The binder covers a patch of a bacterial TfoX N-terminal domain-containing protein where strands meet loops. Aromatic and aliphatic side chains make much of this surface oily, while lysines and arginines add positive charge.

Target sequence: MPAKHDGFKDFVLDQLSDMSGVRCRAMFGGHGLYRGTAFFGIIHKGRLYFKVTPRTVARYKNHGMAPFRPNAKQTLSSFYEVPVEIIEDAEQVIDWAVASVPR

Starting 94-residue minibinder: HLSDEEIEELAASLVEKFKKDPEARRLFKSRARRALESAPNASPAEISDIEDELKLFFFAINIYVGGEYEEYDIDEEELEENLADIIRAIAALV

Structure prediction before any mutation:
Amino acid sequence: MPAKHDGFKDFVLDQLSDMSGVRCRAMFGGHGLYRGTAFFGIIHKGRLYFKVTPRTVARYKNHGMAPFRPNAKQTLSSFYEVPVEIIEDAEQVIDWAVASVPR
Amino acid sequence: HLSDEEIEELAASLVEKFKKDPEARRLFKSRARRALESAPNASPAEISDIEDELKLFFFAINIYVGGEYEEYDIDEEELEENLADIIRAIAALV
């Protein structure tokens, strides 16, 4: 049986497995996602967030997603929640993840 | 130049200080920002990433001292490792 369970983290990493260079690092009660040195994603309390740019933020908003709010008083507006329907489609979640990494 | 062990010891010491002293948190953020702004080799994306990591780290410190660490699955060794990684990232750019 798993000693430290995070099935959602494992699922996300599996969905991203065709994206080269992805690393996952435990932090702040969740995980940070990196490609090389680029910090592009957060997994926290069973939700996935990607870093947004002015070019990418609209599709998050069009799916009704909001900025990452780790608690009631704090918002990290650089990161938006990834919709479940995108997470469940490996091709799409990789597309969104790649768009979150600086060129 | 600090060794990996020296950075880990510094991070552990700073976490203990940050748990007890909000002013120490403010001073560290101010010093880190000044160092990164002065760094000729730091790209805007790299600086932005470090600033986001610091925001998340201090969020975690706040949760930890507020007694919610089990709810968020935060432990002190993780805080120390996270800060050590941030310090290494800053050191690599300055």

At the start, binder helix 3 lies across target F28, F39 and L76, and helix 4 meets the target stretch from R25 to F28. Every structure, gain, loss and tie described here is a computed estimate, not a measurement. Substitutions always refer to the binder, and each mutant is built on and compared with the running best.

## Mutant 1: Trading leucine and phenylalanine

Q: What does L56F+F59L do in helix 3?

A: It scores far below the starting design. Binder L56 nestles among target F28, F39, I42 and L76, while binder F59 rests on target P70, N71 and Q74. A rigid ring may crowd the leucine's site, but the mutant has no reliable docked structure to confirm this.

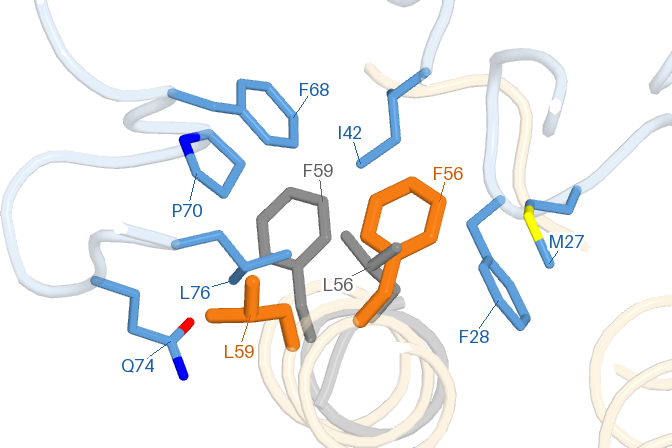
L56F+F59L near target F28, I42, P70 and L76, with old side chains gray, new ones orange and target residues blue. These views use one predicted model apiece and draw its polar contacts as dashes; the text follows the consensus of the predictions, so the two can differ.

## Mutant 2: Along helix 3

Q: How does A45L+L56P+I63V fare?

A: It ranks far worse, and its placement is uncertain. Binder A45 originally touches target P102, and binder I63 grazes target N71. Proline at 56 is the likeliest problem, since it removes the leucine from its oily site and cannot donate a helical backbone hydrogen bond.

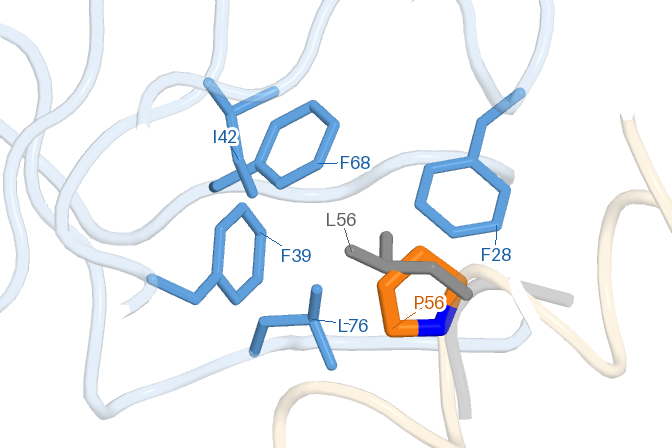
L56P beside target F28, F39, I42, F68 and L76.

## Mutant 3: An acid and two rings

Q: What follows from S48D+N62Y+N82W?

A: A large predicted loss, with no dependable binding mode. Binder S48 and N62 only brush the target, but N82 in helix 4 hydrogen-bonds to the backbone of target A26 and leans on target M27. Bulky tryptophan probably cannot reproduce that close polar fit.

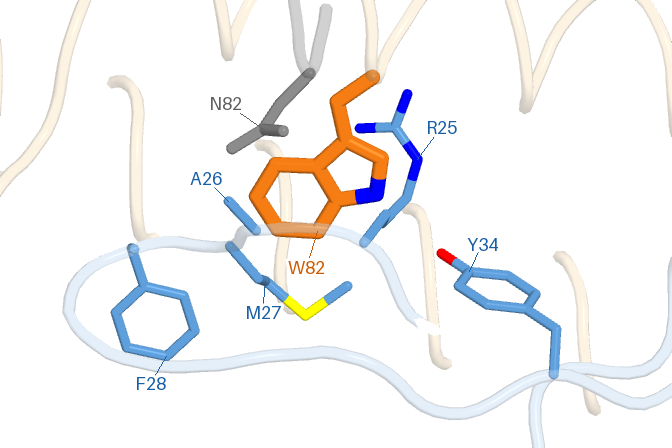
N82W with target R25, A26, M27 and F28.

## Mutant 4: Two fewer charges

Q: Where does D49L+D52N+N82V land?

A: It scores far below the start and does not dock convincingly. Binder D49 and D52, in helix 3, form salt bridges with target K51, and binder D49 and N82 hydrogen-bond to the target backbone. Removing so much polar pairing together plausibly explains the loss.

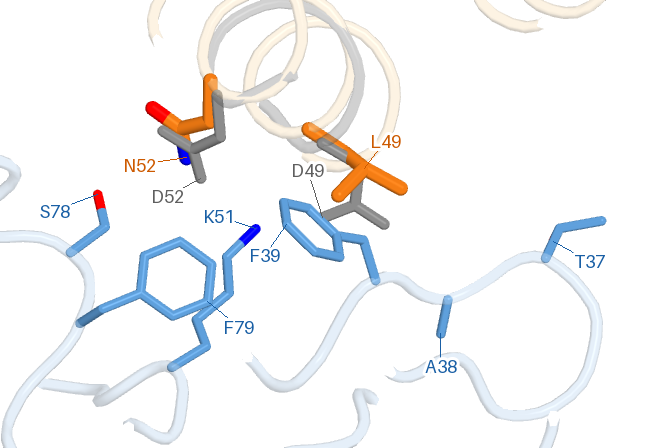
D49L+D52N laid onto the earlier design's pose, near target F39, K51 and F79.

## Mutant 5: Two helices and a loop

Q: What is the effect of E53L+Y72H+L83F?

A: It is predicted to improve binding and becomes the running best. In helix 3, binder E53 has a salt bridge to target R25 and a hydrogen bond to target Y34. Leucine gives these up and lies against target M27 and F39, which may spare the cost of burying a charge. Binder S48 also gains a hydrogen bond to target K51.

In the binder loop, H72 loses the tyrosine's contacts with target H44 and K45, while position 83 in helix 4 has no lasting target contact before or after. No substitution can take sole credit, and all three carry forward.

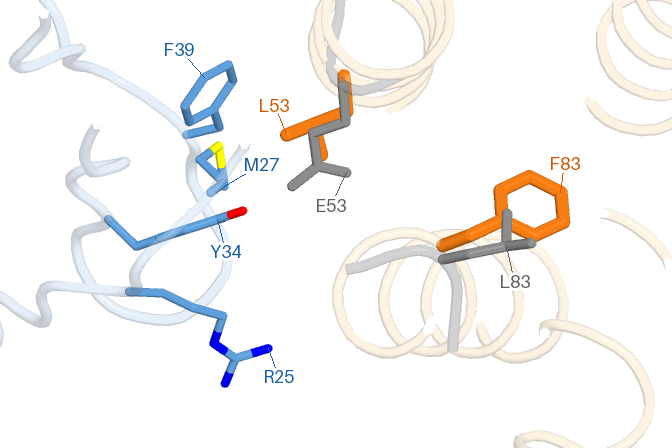
E53L+L83F, shown with target R25, M27, Y34 and F39.

## Mutant 6: Polar to aliphatic

Q: How does K55L+E78I+N82V compare?

A: It ranks far worse, leaving no trustworthy complex. Binder K55, in helix 3, normally lies against target L76, and binder E78 skims target residues 26 to 29. Valine at 82 again removes the amide facing the backbone of target A26, a possible cause shared with mutant 4.

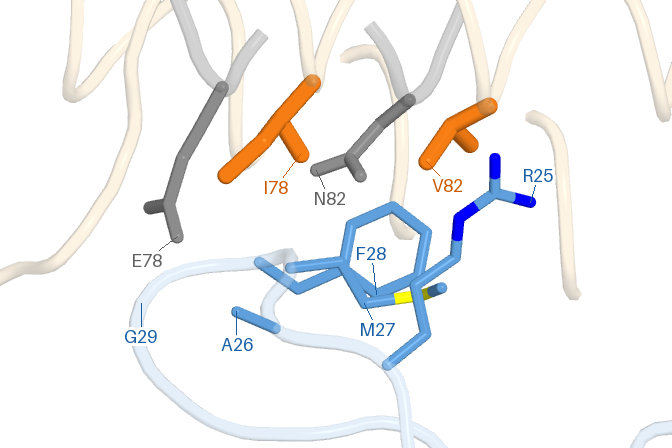
E78I+N82V beside target A26, M27, F28 and G29.

## Mutant 7: A charge reversal

Q: What happens with D52K+N62Y?

A: The pair is computed to be strongly unfavorable, and its docking is unresolved. Binder D52 pairs with target K51, hydrogen-bonds to target S78 and contacts target F39 and F79. Lysine would put like charges together, a likelier culprit than altering binder N62's faint contact with target Q74.

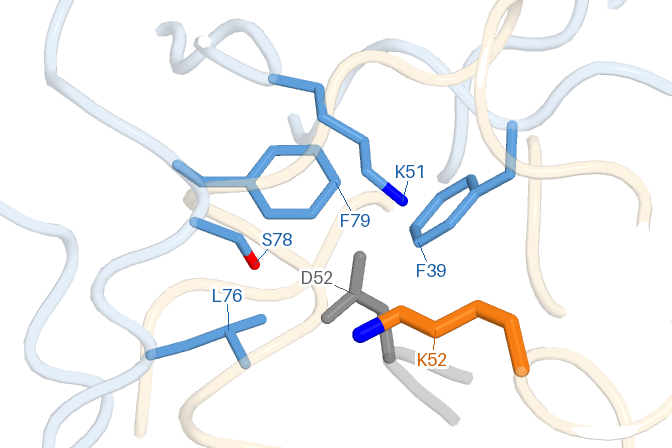
D52K laid onto the earlier design's pose, among target F39, K51, S78 and F79.

## Mutant 8: Smaller polar side chains

Q: What comes of D49S+F59N+Y69S?

A: It scores below the running best. Binder S49 keeps the hydrogen bond to the backbone of target F39 but lacks the salt bridge to target K51. Binder N59 still meets target P70 and Q74, adding a hydrogen bond to the latter, yet offers less oily surface than phenylalanine, which may matter more. Binder loop position 69 has no stable target contact either way.

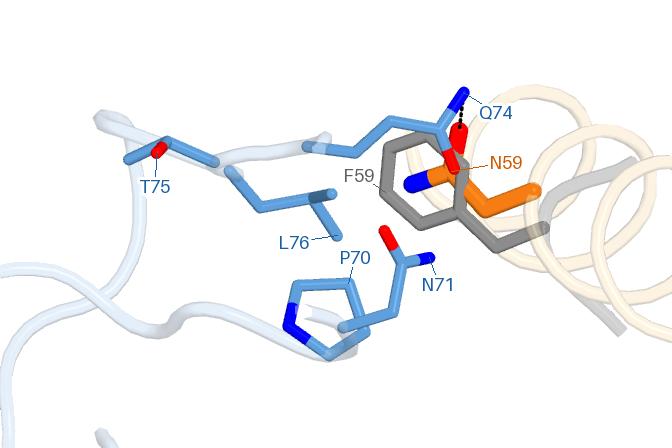
F59N near target P70, N71, Q74 and L76.

## Mutant 9: Methionine at 59

Q: Does E23D+F59M change the prediction?

A: It ranks about level, so the running best stays. Methionine covers target P70 and Q74 as phenylalanine does, suggesting that a ring is not essential here. Binder position 23, in helix 2, remains outside the interface.

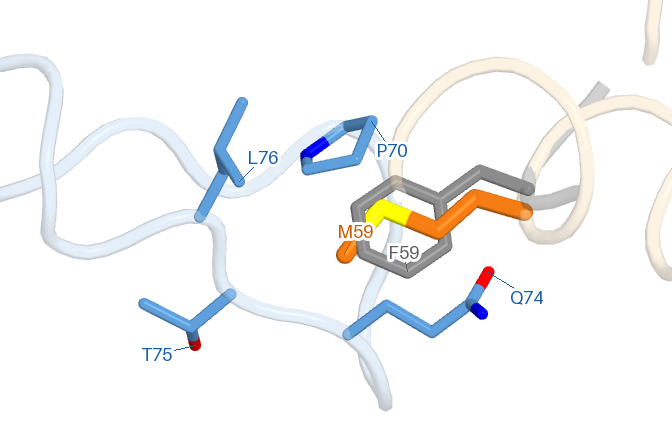
F59M with target P70, Q74, T75 and L76.

## Mutant 10: A ring and a charge

Q: What about L53F+L56R?

A: It is predicted to impair binding severely, with no credible placement. Both binder leucines touch target F39, and the one at 56 also meets target F28 and L76. Arginine would bring charge into that greasy site, and the larger ring at 53 may add crowding.

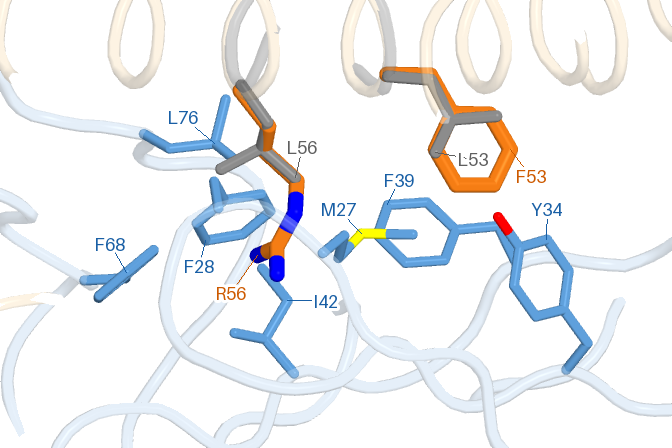
L53F+L56R laid onto the earlier design's pose, near target M27, F28, F39 and L76.

## Mutant 11: Revisiting 49 and 59

Q: How does D49S+F59M perform?

A: It scores above the running best and takes its place. Binder S49 again holds the backbone of target F39 without the salt bridge. Binder M59 now reaches target L76 as well as P70 and Q74, and both its backbone and binder N62 hydrogen-bond to target Q74.

Each substitution has appeared with other partners without a gain. The benefit may depend on their pairing, or those partners may have masked it.

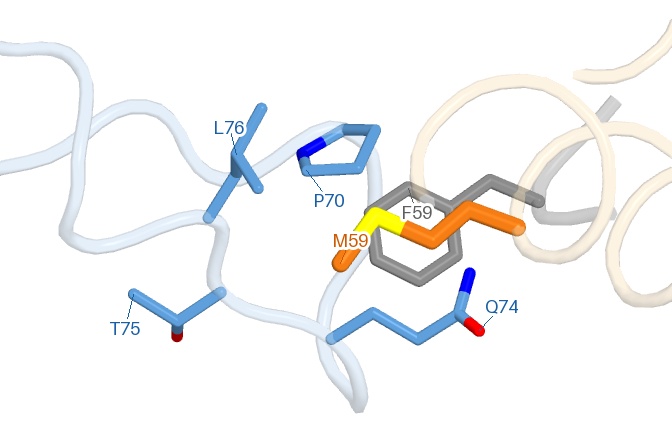
F59M beside target P70, Q74, T75 and L76.

## Mutant 12: Two hydroxyls and a valine

Q: What does M59S+A60T+E78V bring?

A: A predicted loss. Short binder S59 only grazes the target loop that methionine covers, and binder V78 loses glutamate's hydrogen bond to the backbone of target M27. Binder T60 keeps alanine's contact with target F28, but binder L56 slips away from target F39 and I42, suggesting a looser fit.

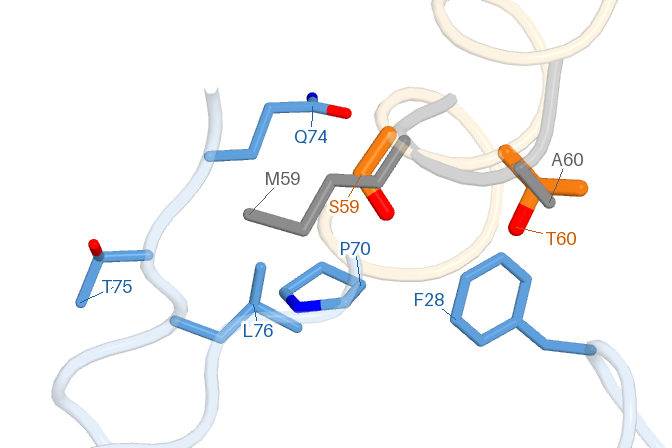
M59S+A60T near target F28, P70, Q74 and L76.

## Mutant 13: Helix 3 and the following loop

Q: Where does M59T+I63R+D73E rank?

A: Far worse, with no well-defined complex. In the running best, binder M59 and I63 cover the loop around target P70, while binder D73 lightly touches target G29 and K45. Short threonine and charged arginine probably make a poor cover for that proline.

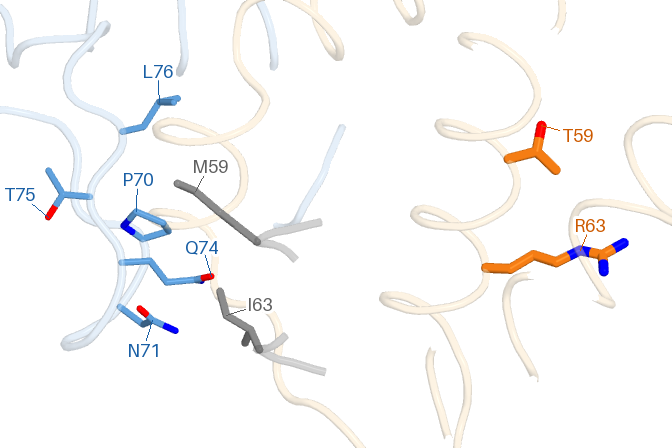
M59T+I63R laid onto the earlier design's pose, by target P70, N71 and Q74.

## Mutant 14: Replacing two isoleucines

Q: What results from I63H+D73N+I74E?

A: It is computed to be highly unfavorable, and the binder docks differently. Binder residue 63 moves from target P70 and N71 to target F28, while binder N73 and E74 make no persistent contact. Losing the oily contact between binder I74 and target F28 may encourage the rearrangement.

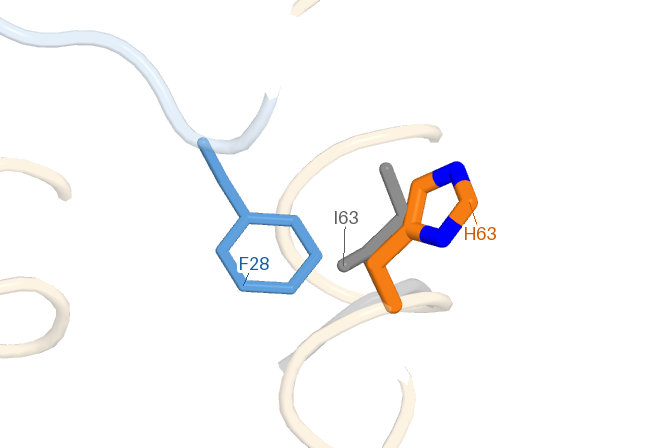
I63H and target F28, with the old binder laid onto the new pose.

## Mutant 15: A lysine and an exchange

Q: How does E46K+L53M+M59L turn out?

A: It scores below the running best, and the binder shifts. Binder residue 46, in helix 3, goes from brushing target T37 to resting on target P102 and R103. Binder M53 loses target M27, binder L59 trades target L76 for F28, and hydrogen bonds to target Q74 and S78 disappear. With contacts both gained and lost, the cause is unclear.

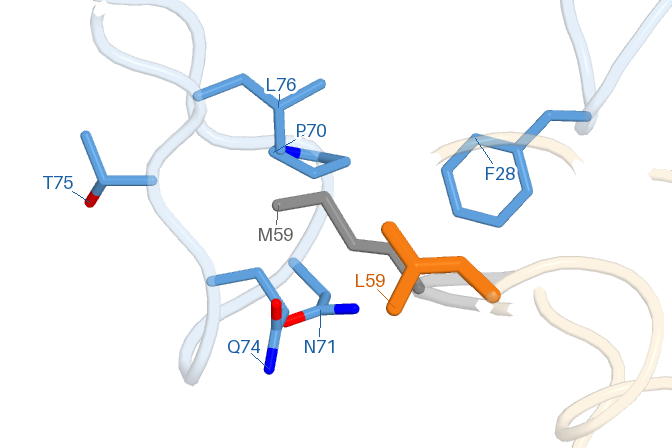
M59L among target F28, P70, Q74 and L76.

## Mutant 16: Larger side chains at 49 and 70

Q: What does S49L+E70W do?

A: It brings a large predicted loss. Binder L49 touches target F39, K51 and P102, and W70, at a previously unengaged binder loop position, reaches target F28 and P70. However, serine's hydrogen bond to the backbone of target F39 is gone, and binder D52 and L53 lose some packing. The added bulk may disturb a better fit.

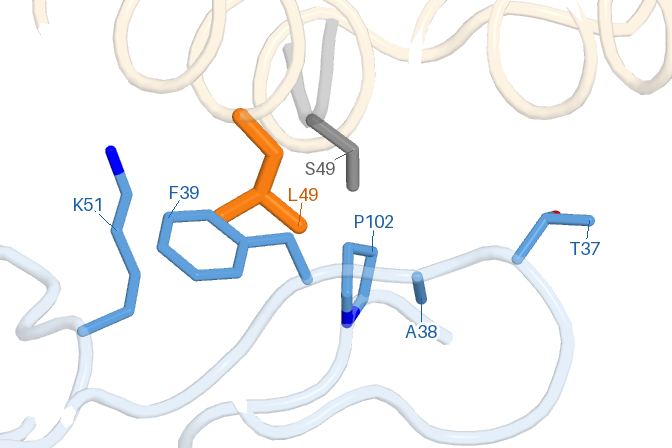
S49L near target A38, F39, K51 and P102.

## The overall best

Mutant 11, carrying D49S+E53L+F59M+Y72H+L83F relative to the start, ranks far better than the starting design and has a confidently predicted interface.

Final sequence: HLSDEEIEELAASLVEKFKKDPEARRLFKSRARRALESAPNASPAEISSIEDLLKLFFMAINIYVGGEYEEHDIDEEELEENFADIIRAIAALV

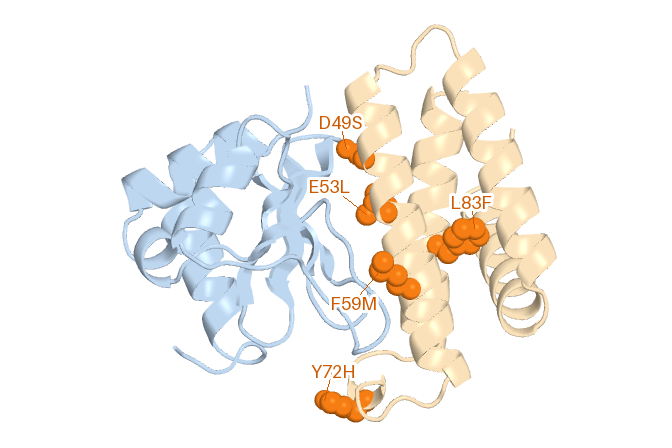
The whole final complex, with the target pale blue, the binder pale orange and side chains that differ from the start as orange spheres.

## What this target wants

Because substitutions always come in groups here, preferences at single positions are inferences. The predictions favor an oily face on binder helix 3: leucines at 53 and 56 against target F39 and its neighbors, with methionine at 59 and isoleucine at 63 over target P70. Binder F57, A60, I74 and L79 help enclose target F28.

Around that face, they favor well-placed polar groups. Binder D52 and D85 pair with target K51 and R25, respectively. Serine at binder position 49 meets the backbone of target F39, binder N62 bonds to target Q74, and binder E78 and N82 hold the target backbone from A26 to F28.

The predictions argue against proline, charge or a ring at binder position 56, losing the acid at 52, short polar residues at 59, and hydrophobic replacements at 49, 78 or 82. Extra packing appears to be a poor trade for a hydrogen bond to this target's backbone.